Nanobody variants against a nuclear transport factor 2 domain-containing protein

The target was a nuclear transport factor 2 domain-containing protein from Cyanobacteriota.

Target sequence: MSAVQSKESIDIQGINEPRIQQYFQSLNGSDYEKTASLFAESGVMHPPFESGITGRDAILSYLHKEAIDIKAYPREAISRILEDNQTQIKVAGKVETPWFGVNVSWLFTLNENLQILDVKIKLLASPQELLSLRK

Starting nanobody, numbered sequentially along the chain: EVQLVESGGGLVQPGGSLRLSCAASGFTFNTYLMAWYRQAPGKGRELVAGIFRNGYPLYADSVKGRFTISRDNAKNTLYLQMNSLRPEDTAVYYCAAFGRDPDTGRPERHWGQGTLVTVSS

Co-folded model of the target and the binder:
């Protein structure tokens, strides 16, 4: 009973934005419908090795094909407010693939309704690289 | 039928160089994550280097700056250039291919038979 894990908060140092926490919680729980629903209808996911994937249905299909057994471990983030009340949040952490782990950054852009307009996913050379990406 | 065939292993003195090759067949090479692993006597198999389909490399800390992984997607071939070899690099080196079942998305992994690298005075 106590060993069963579901939908717990993910602690990301530097932000307190529930939509970003929900993104990682749902992804790690393989609730890809929830993950896709966090995007705006025309929102875009940019995986590190592919062109952008536009729209909730395409993102859902992509996650079912490419995210199985992937776990994201976001560690820290910084944020800033953009024009038109959009919020940009850069997250750094690690992804464990079925084969090995990699350091990753996510650059989220949220609209004023806190839906994901855009997320860019990139590999990092080291865990400390978040500070170098602040520019 | 997936096949990964390594070549290029051998005996070399400390400080020397070797280049390993892995010829791949039976799968869509340019969609797979390719890697070199090694296994020293009495030890577990450990990641040496990986390379994503777009050419982005990853290295174990113990080989950074000495080893270079590369791939030729047109020839379905994976390479490992090993420079400044040390006795602790002695191991059987394995080519690995990591991908996903196109229907289910489930992770798949394939291994070669290995090629022996011995670094000794």
């Amino acid at each position: 009973m106590s060993a069963v894990q579901s939908k717990e908060s993910i602690d990301i140092q530097g932000i307190n934005e529930p939509r970003i926490q929900q993104y990682f919680q749902s992804l790690n729980g393989s609730d890809y419908e929830k993950t896709a629903s966090l995007f705006a209808e025309s929102g875009v996911m940019h995986p590190p090795f592919e062109s952008g994937i536009t729209g909730r249905d395409a993102i859902l299909s992509y996650l079912h094909k490419e995210a199985i057994d992937i776990k994201a471990y976001p560690r820290e983030a910084i944020s800033r407010i953009l024009e038109d009340n959009q919020t940009q949040i850069k997250v750094a952490g690690k992804v464990e693939t079925p084969w090995f782990g990699v350091n990753v950054s996510w650059l989220f852009t949220l609209n004023e309704n806190l839906q994901i307009l855009d997320v860019k996913i990139k590999l990092l050379a080291s865990p400390q690289e978040l500070l170098s990406l602040r520019k | 039928e997936v096949q990964l065939v390594e070549s290029g292993g051998g005996l070399v003195q400390p400080g020397g160089s070797l280049r390993l090759s892995c010829a791949a067949s039976g799968f869509t090479f340019n969609t797979y994550l390719m890697a070199w692993y090694r296994q020293a006597p009495g030890k577990g198999r450990e990641l040496v280097a990986g390379i994503f389909r777009n050419g982005y490399p990853l290295y174990a800390d113990s080989v950074k700056g000495r080893f270079t992984i590369s791939r030729d997607n047109a020839k379905n071939t994976l390479y490992l250039q090993m420079n400044s070899l040390r006795p602790e690099d002695t191991a059987v080196y394995y080519c690995a291919a990591f991908g996903r079942d196109p229907d289910t998305g489930r992770p798949e992994r394939h291994w070669g038979q290995g090629t022996l690298v011995t670094v000794s005075s």

Every structure and binding outcome here was predicted, and none was measured.

1. Arg100Lys + Gly105Tyr changed the binder's CDR3. Arg100 had hydrogen-bonded to the backbone of target Glu66 and Ile68 and leaned on Trp99, while Gly105 grazed target His64, Lys65 and Ile68. The variant was predicted to bind more weakly than the start. It had no reliable pose, but lysine probably could not reproduce arginine's spread of hydrogen bonds.

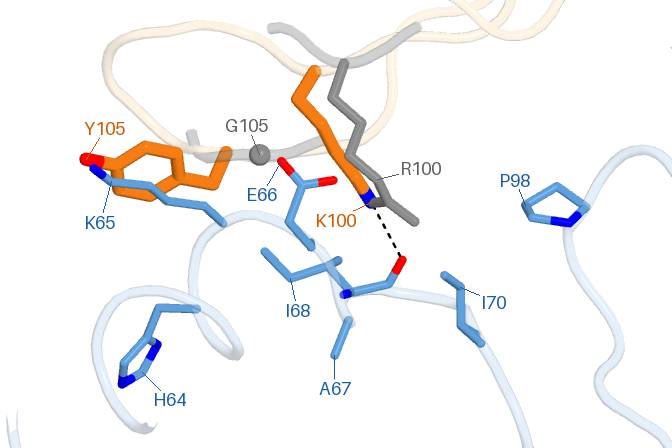
Arg100Lys + Gly105Tyr near target Lys65, Glu66 and Ile68, with old side chains gray, new ones orange and target residues blue. These views use one predicted model apiece and draw its polar contacts as dashes; a bond that most other predictions lack is treated as absent in the text.

2. Arg53Lys + Tyr56Arg altered CDR2, where Arg53 formed a salt bridge with target Glu50 and Tyr56 lay against target Leu123. The result was a predicted loss. The new contacts were uncertain, though a charged arginine may have suited the leucine less well than a ring did.

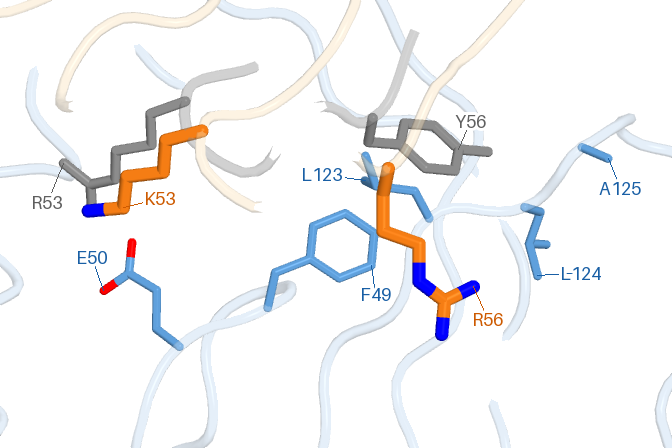
Arg53Lys + Tyr56Arg beside target Phe49, Glu50 and Leu123.

3. Arg100Tyr + Glu108Phe replaced the arginine that bonded to target Glu66 and Ile68, and a glutamate whose backbone bonded to target Trp99. The modelled interaction got weaker, with no dependable placement. Losing arginine's hydrogen-bond donors was again a plausible cause, although neither mutation was tried alone.

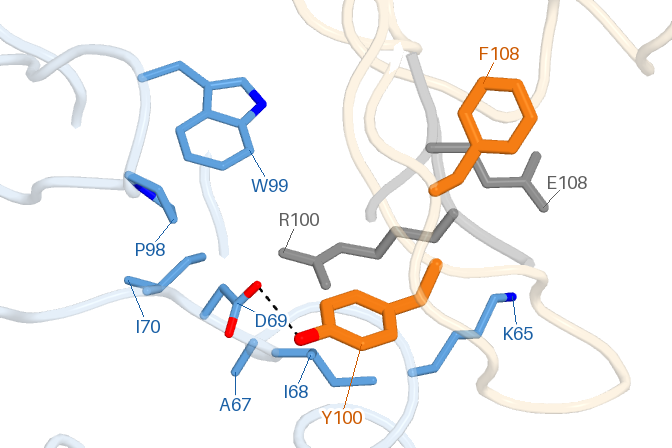
Arg100Tyr + Glu108Phe near target Ile68, Asp69 and Trp99.

4. Phe52Arg + Gly99Ser changed a ring nestled among target Phe49, Phe100 and Leu123, and a glycine that brushed target Trp99. This was a poorer predicted binder. Its geometry was unresolved, but placing a charge in that hydrophobic cluster was probably costly.

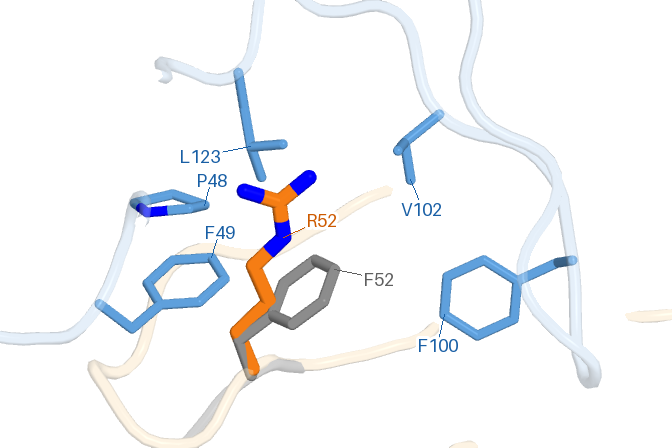
Phe52Arg, laid onto the earlier design's pose, among target Phe49, Phe100 and Leu123.

5. Phe52Met + Pro107Phe exchanged the same ring along with a CDR3 proline that rested on target Asp69, Pro98 and Trp99. The pair was predicted to diminish binding, so the start remained the best design so far. No trustworthy pose emerged. Methionine may have missed the aromatic packing, or phenylalanine may have been too bulky at 107.

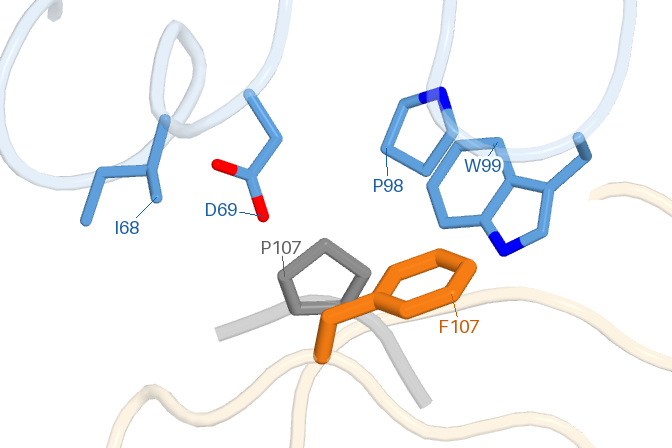
Pro107Phe, superimposed on the earlier design's pose, near target Asp69, Pro98 and Trp99.

6. Pro107Leu changed only that proline, beside target Asp69, Pro98 and Trp99. The variant was predicted to bind more tightly and became the best design so far. Leu107 contacted target Asp69, Thr97 and Trp99, and its backbone hydrogen-bonded to Asp69. Binder Arg106 gained a salt bridge to Asp69, and binder Arg109 settled against Trp99. In exchange, binder Phe52 left target Phe100, while binder Arg100 lost its packing and Glu108 its hydrogen bond with Trp99. Leucine has the backbone NH and flexibility that proline lacks, which probably helped the loop engage Asp69.

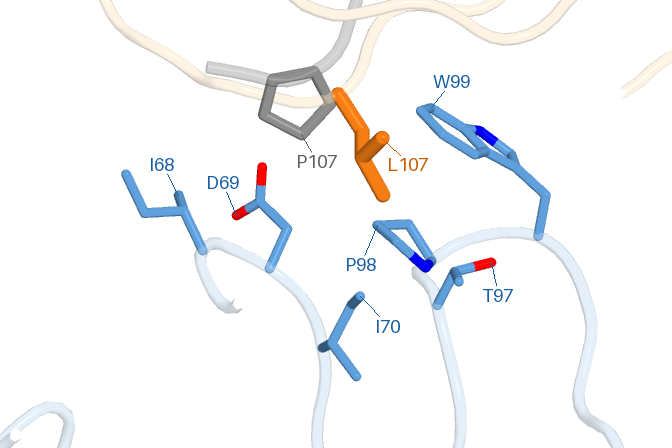
Pro107Leu beside target Asp69, Thr97 and Trp99.

7. Leu33Tyr + Phe98Tyr was made on the Leu107 design, in which CDR1's Leu33 touched target Phe100 and CDR3's Phe98 touched both Trp99 and Phe100. Predicted binding weakened. Both tyrosines kept the same partners, so the contacts did not explain the loss. Extra bulk or hydroxyl groups may have been unwelcome against these rings.

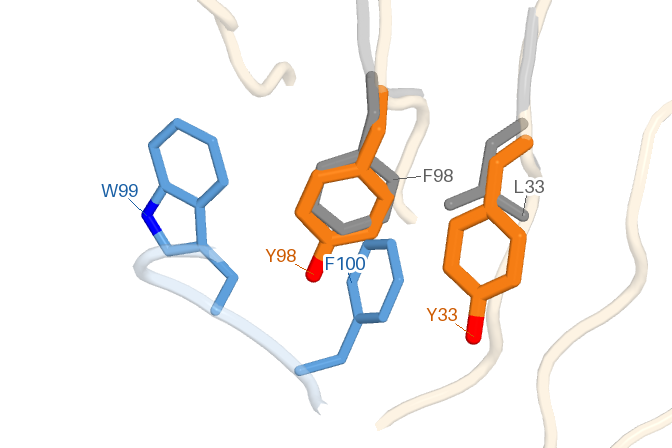
Leu33Tyr + Phe98Tyr against target Trp99 and Phe100.

8. Leu58Val shortened a CDR2 side chain that now sat against target Val102. The predicted loss was large, and the binder could not be placed with confidence. Since this mutation stood alone, it suggested that leucine's reach or shape mattered here, beyond simple hydrophobicity.

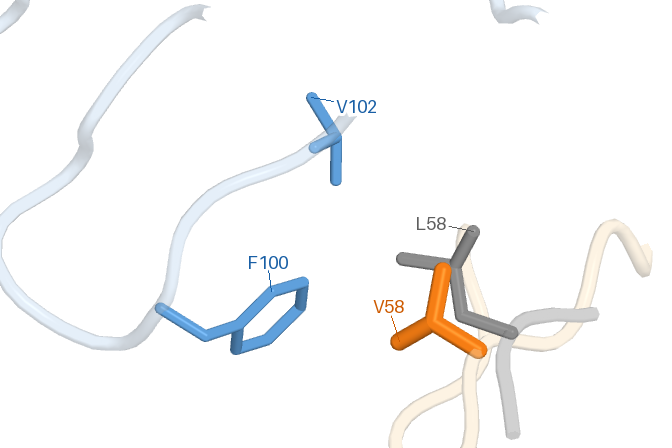
Leu58Val near target Phe100 and Val102.

9. Arg106Lys + Leu107Pro replaced the arginine paired with target Asp69 and the leucine touching target Asp69, Thr97 and Trp99. The variant was a poorer predicted binder. Lys106 found no stable partner, and Pro107 resumed its old packing without the backbone bond to Asp69. Binder Tyr37 and Arg109 gained hydrogen bonds to the backbone of target Trp99 and Pro98, respectively, and binder Arg100 met Trp99 again. Apparently these did not make up for the looser hold on Asp69.

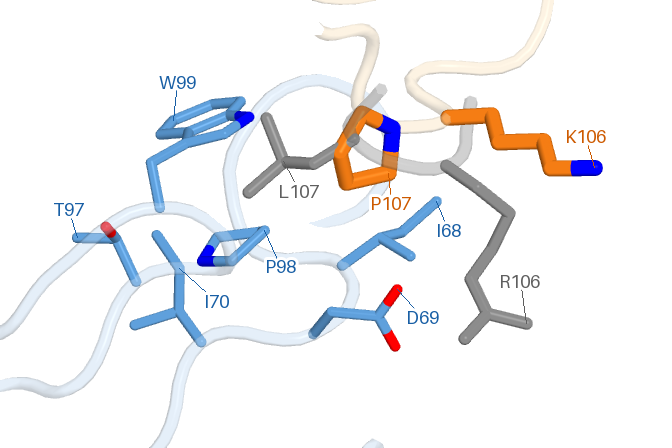
Arg106Lys + Leu107Pro beside target Asp69, Pro98 and Trp99.

10. Phe52Met + Phe98Val removed two binder rings, the first against target Phe49 and Leu123, the second against target Trp99 and Phe100. The modelled interaction got much weaker, leaving no credible pose. Methionine may again have been a poor substitute for a ring, and valine may have been too short at 98.

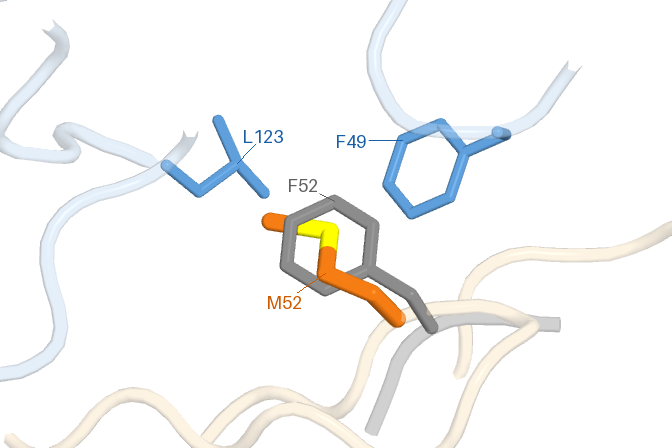
Phe52Met near target Phe49 and Leu123.

11. Arg53Lys + Arg100Ile changed the binder's salt-bridge partner for target Glu50 and its donor to the backbone of target Glu66 and Ile68. This step was predicted to diminish binding sharply. No contacts could be assigned reliably, but isoleucine's side chain cannot hydrogen-bond, making position 100 the likelier cause.

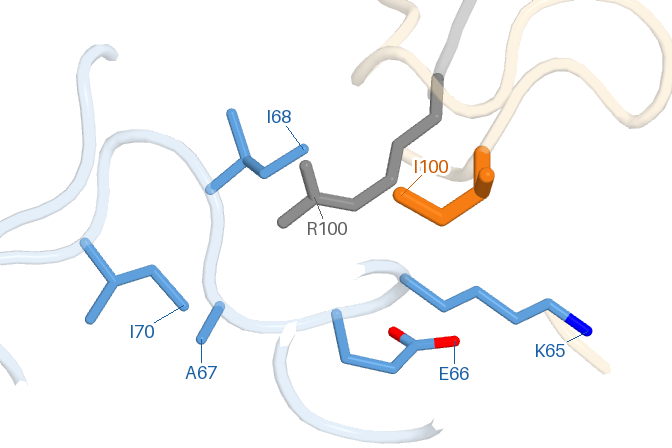
Arg100Ile near target Lys65, Glu66 and Ile68.

12. Phe52Trp + Leu107Val enlarged the ring facing target Phe49 and Leu123 and shortened the leucine on target Asp69, Thr97 and Trp99. The variant was predicted to bind far more weakly, and the step 6 design stayed ahead. The pose was uncertain and the mutations could not be separated, though valine, branched close to the backbone, may have fitted the loop badly.

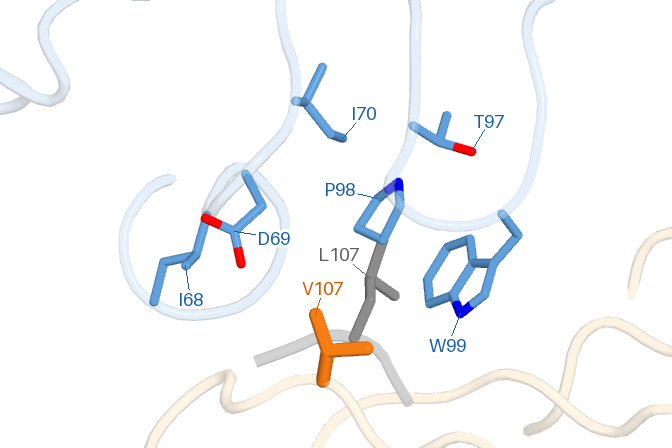
Leu107Val beside target Asp69, Thr97 and Trp99.

13. Arg53His + Phe98Leu replaced the arginine bridging to target Glu50 and the ring on target Trp99 and Phe100. This gave a predicted gain, and both mutations were carried forward. His53 traded the salt bridge for contact with target Phe49, while Leu98 kept both aromatic partners. Binder Tyr56 also reached Phe49, and binder Tyr37 and Glu108 regained their hydrogen bonds with Trp99. A somewhat smaller residue at 98 may have let Trp99 seat better, but either mutation could have been responsible.

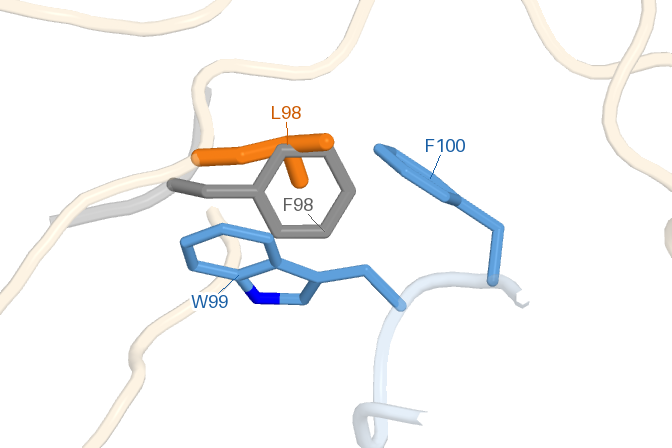
Phe98Leu against target Trp99 and Phe100.

14. Leu33Ile + Phe52Trp altered the leucine touching target Phe100 and the ring touching target Phe49 and Leu123. The modelled interaction got stronger, making this the best design so far. Ile33 now met target Trp99, and Trp52 spanned target Phe49, Phe100 and Leu123. The broader indole plausibly covered this patch better, although Ile33 may have contributed. Tryptophan's presence here suggested that the loss in step 12 came from Val107 or from the different surrounding residues.

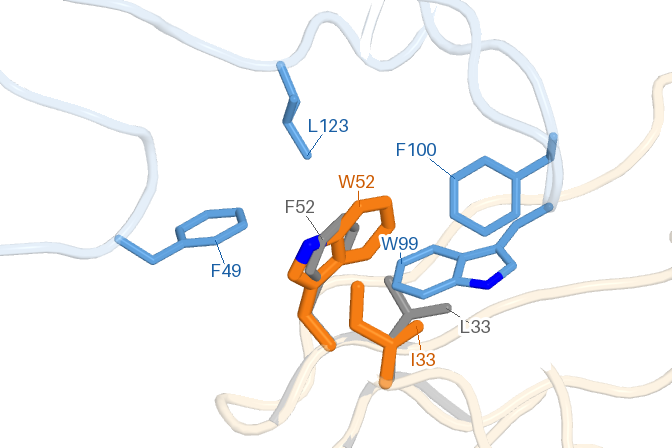
Leu33Ile + Phe52Trp among target Phe49, Trp99, Phe100 and Leu123.

15. Leu58Thr + Arg100Gln changed a leucine now resting on target Phe100 and an arginine that bonded to the backbone of target Lys65, Glu66 and Ile68, with a salt bridge to Glu66. A large predicted loss followed, without a convincing pose. Both replacements were shorter, and probably gave up hydrophobic reach at 58 and charged hydrogen bonding at 100.

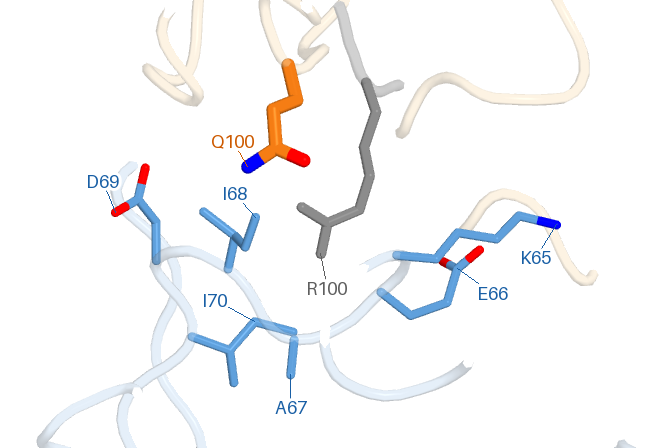
Arg100Gln near target Lys65, Glu66 and Ile68.

16. Leu98Phe + Thr104Trp replaced the leucine on target Trp99 and Phe100 and a threonine that only skimmed target Ile68. The variant was a much poorer predicted binder and was not kept. Its placement was unreliable. Phenylalanine had been accommodated at 98 earlier, so it may have become crowded in the altered interface, or the bulky Trp104 may have disturbed CDR3.

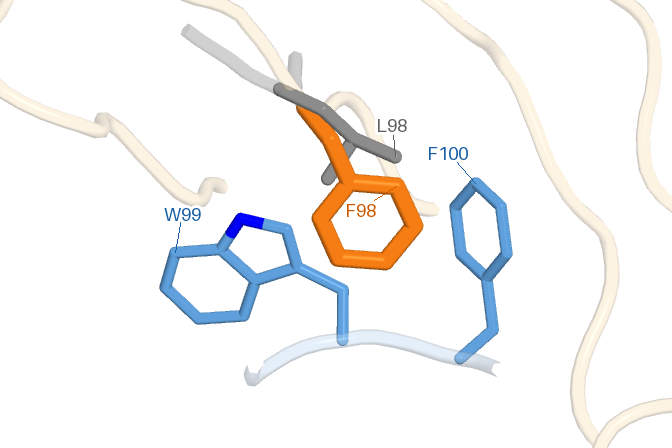
Leu98Phe against target Trp99 and Phe100.

The best design overall came from step 14. It carried Leu33Ile + Phe52Trp + Arg53His + Phe98Leu + Pro107Leu and was predicted to bind far more tightly than the start, with a confidently modelled interface.

Final sequence: EVQLVESGGGLVQPGGSLRLSCAASGFTFNTYIMAWYRQAPGKGRELVAGIWHNGYPLYADSVKGRFTISRDNAKNTLYLQMNSLRPEDTAVYYCAALGRDPDTGRLERHWGQGTLVTVSS

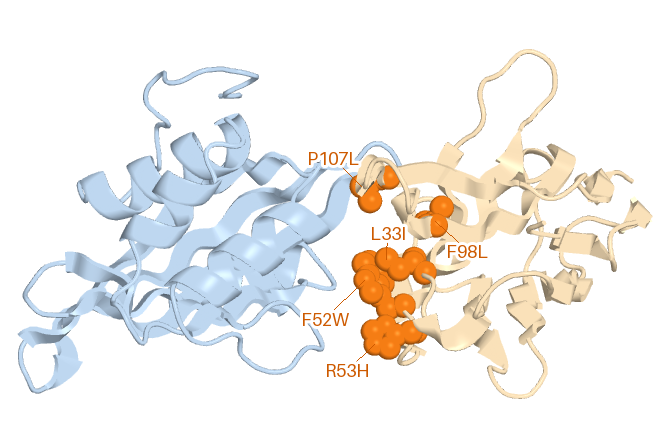
The whole final complex, with the target pale blue, the binder pale orange and side chains that differ from the start as orange spheres.

The predictions favored a closely fitted hydrophobic surface over target Phe49, Trp99, Phe100 and Leu123. On the binder, that meant a broad aromatic at 52, tyrosine at 56, isoleucine at 33 and leucines at 47, 58 and 98. The salt bridge from position 53 was dispensable.

Around that core they favored polar anchors: binder Arg100 against the backbone of target Lys65, Glu66 and Ile68, and binder Arg106 and the Leu107 backbone against target Asp69. Binder Tyr37, Glu108 and Arg109 added hydrogen bonds along target Pro98 and Trp99.

The clearest change to avoid was shortening Leu58. On the less direct evidence of paired mutations, the predictions also disfavored replacing Arg100, arginine or methionine at 52, tyrosines at 33 and 98, and valine or phenylalanine at 107. At that position, a single mutation showed leucine to be preferred over proline.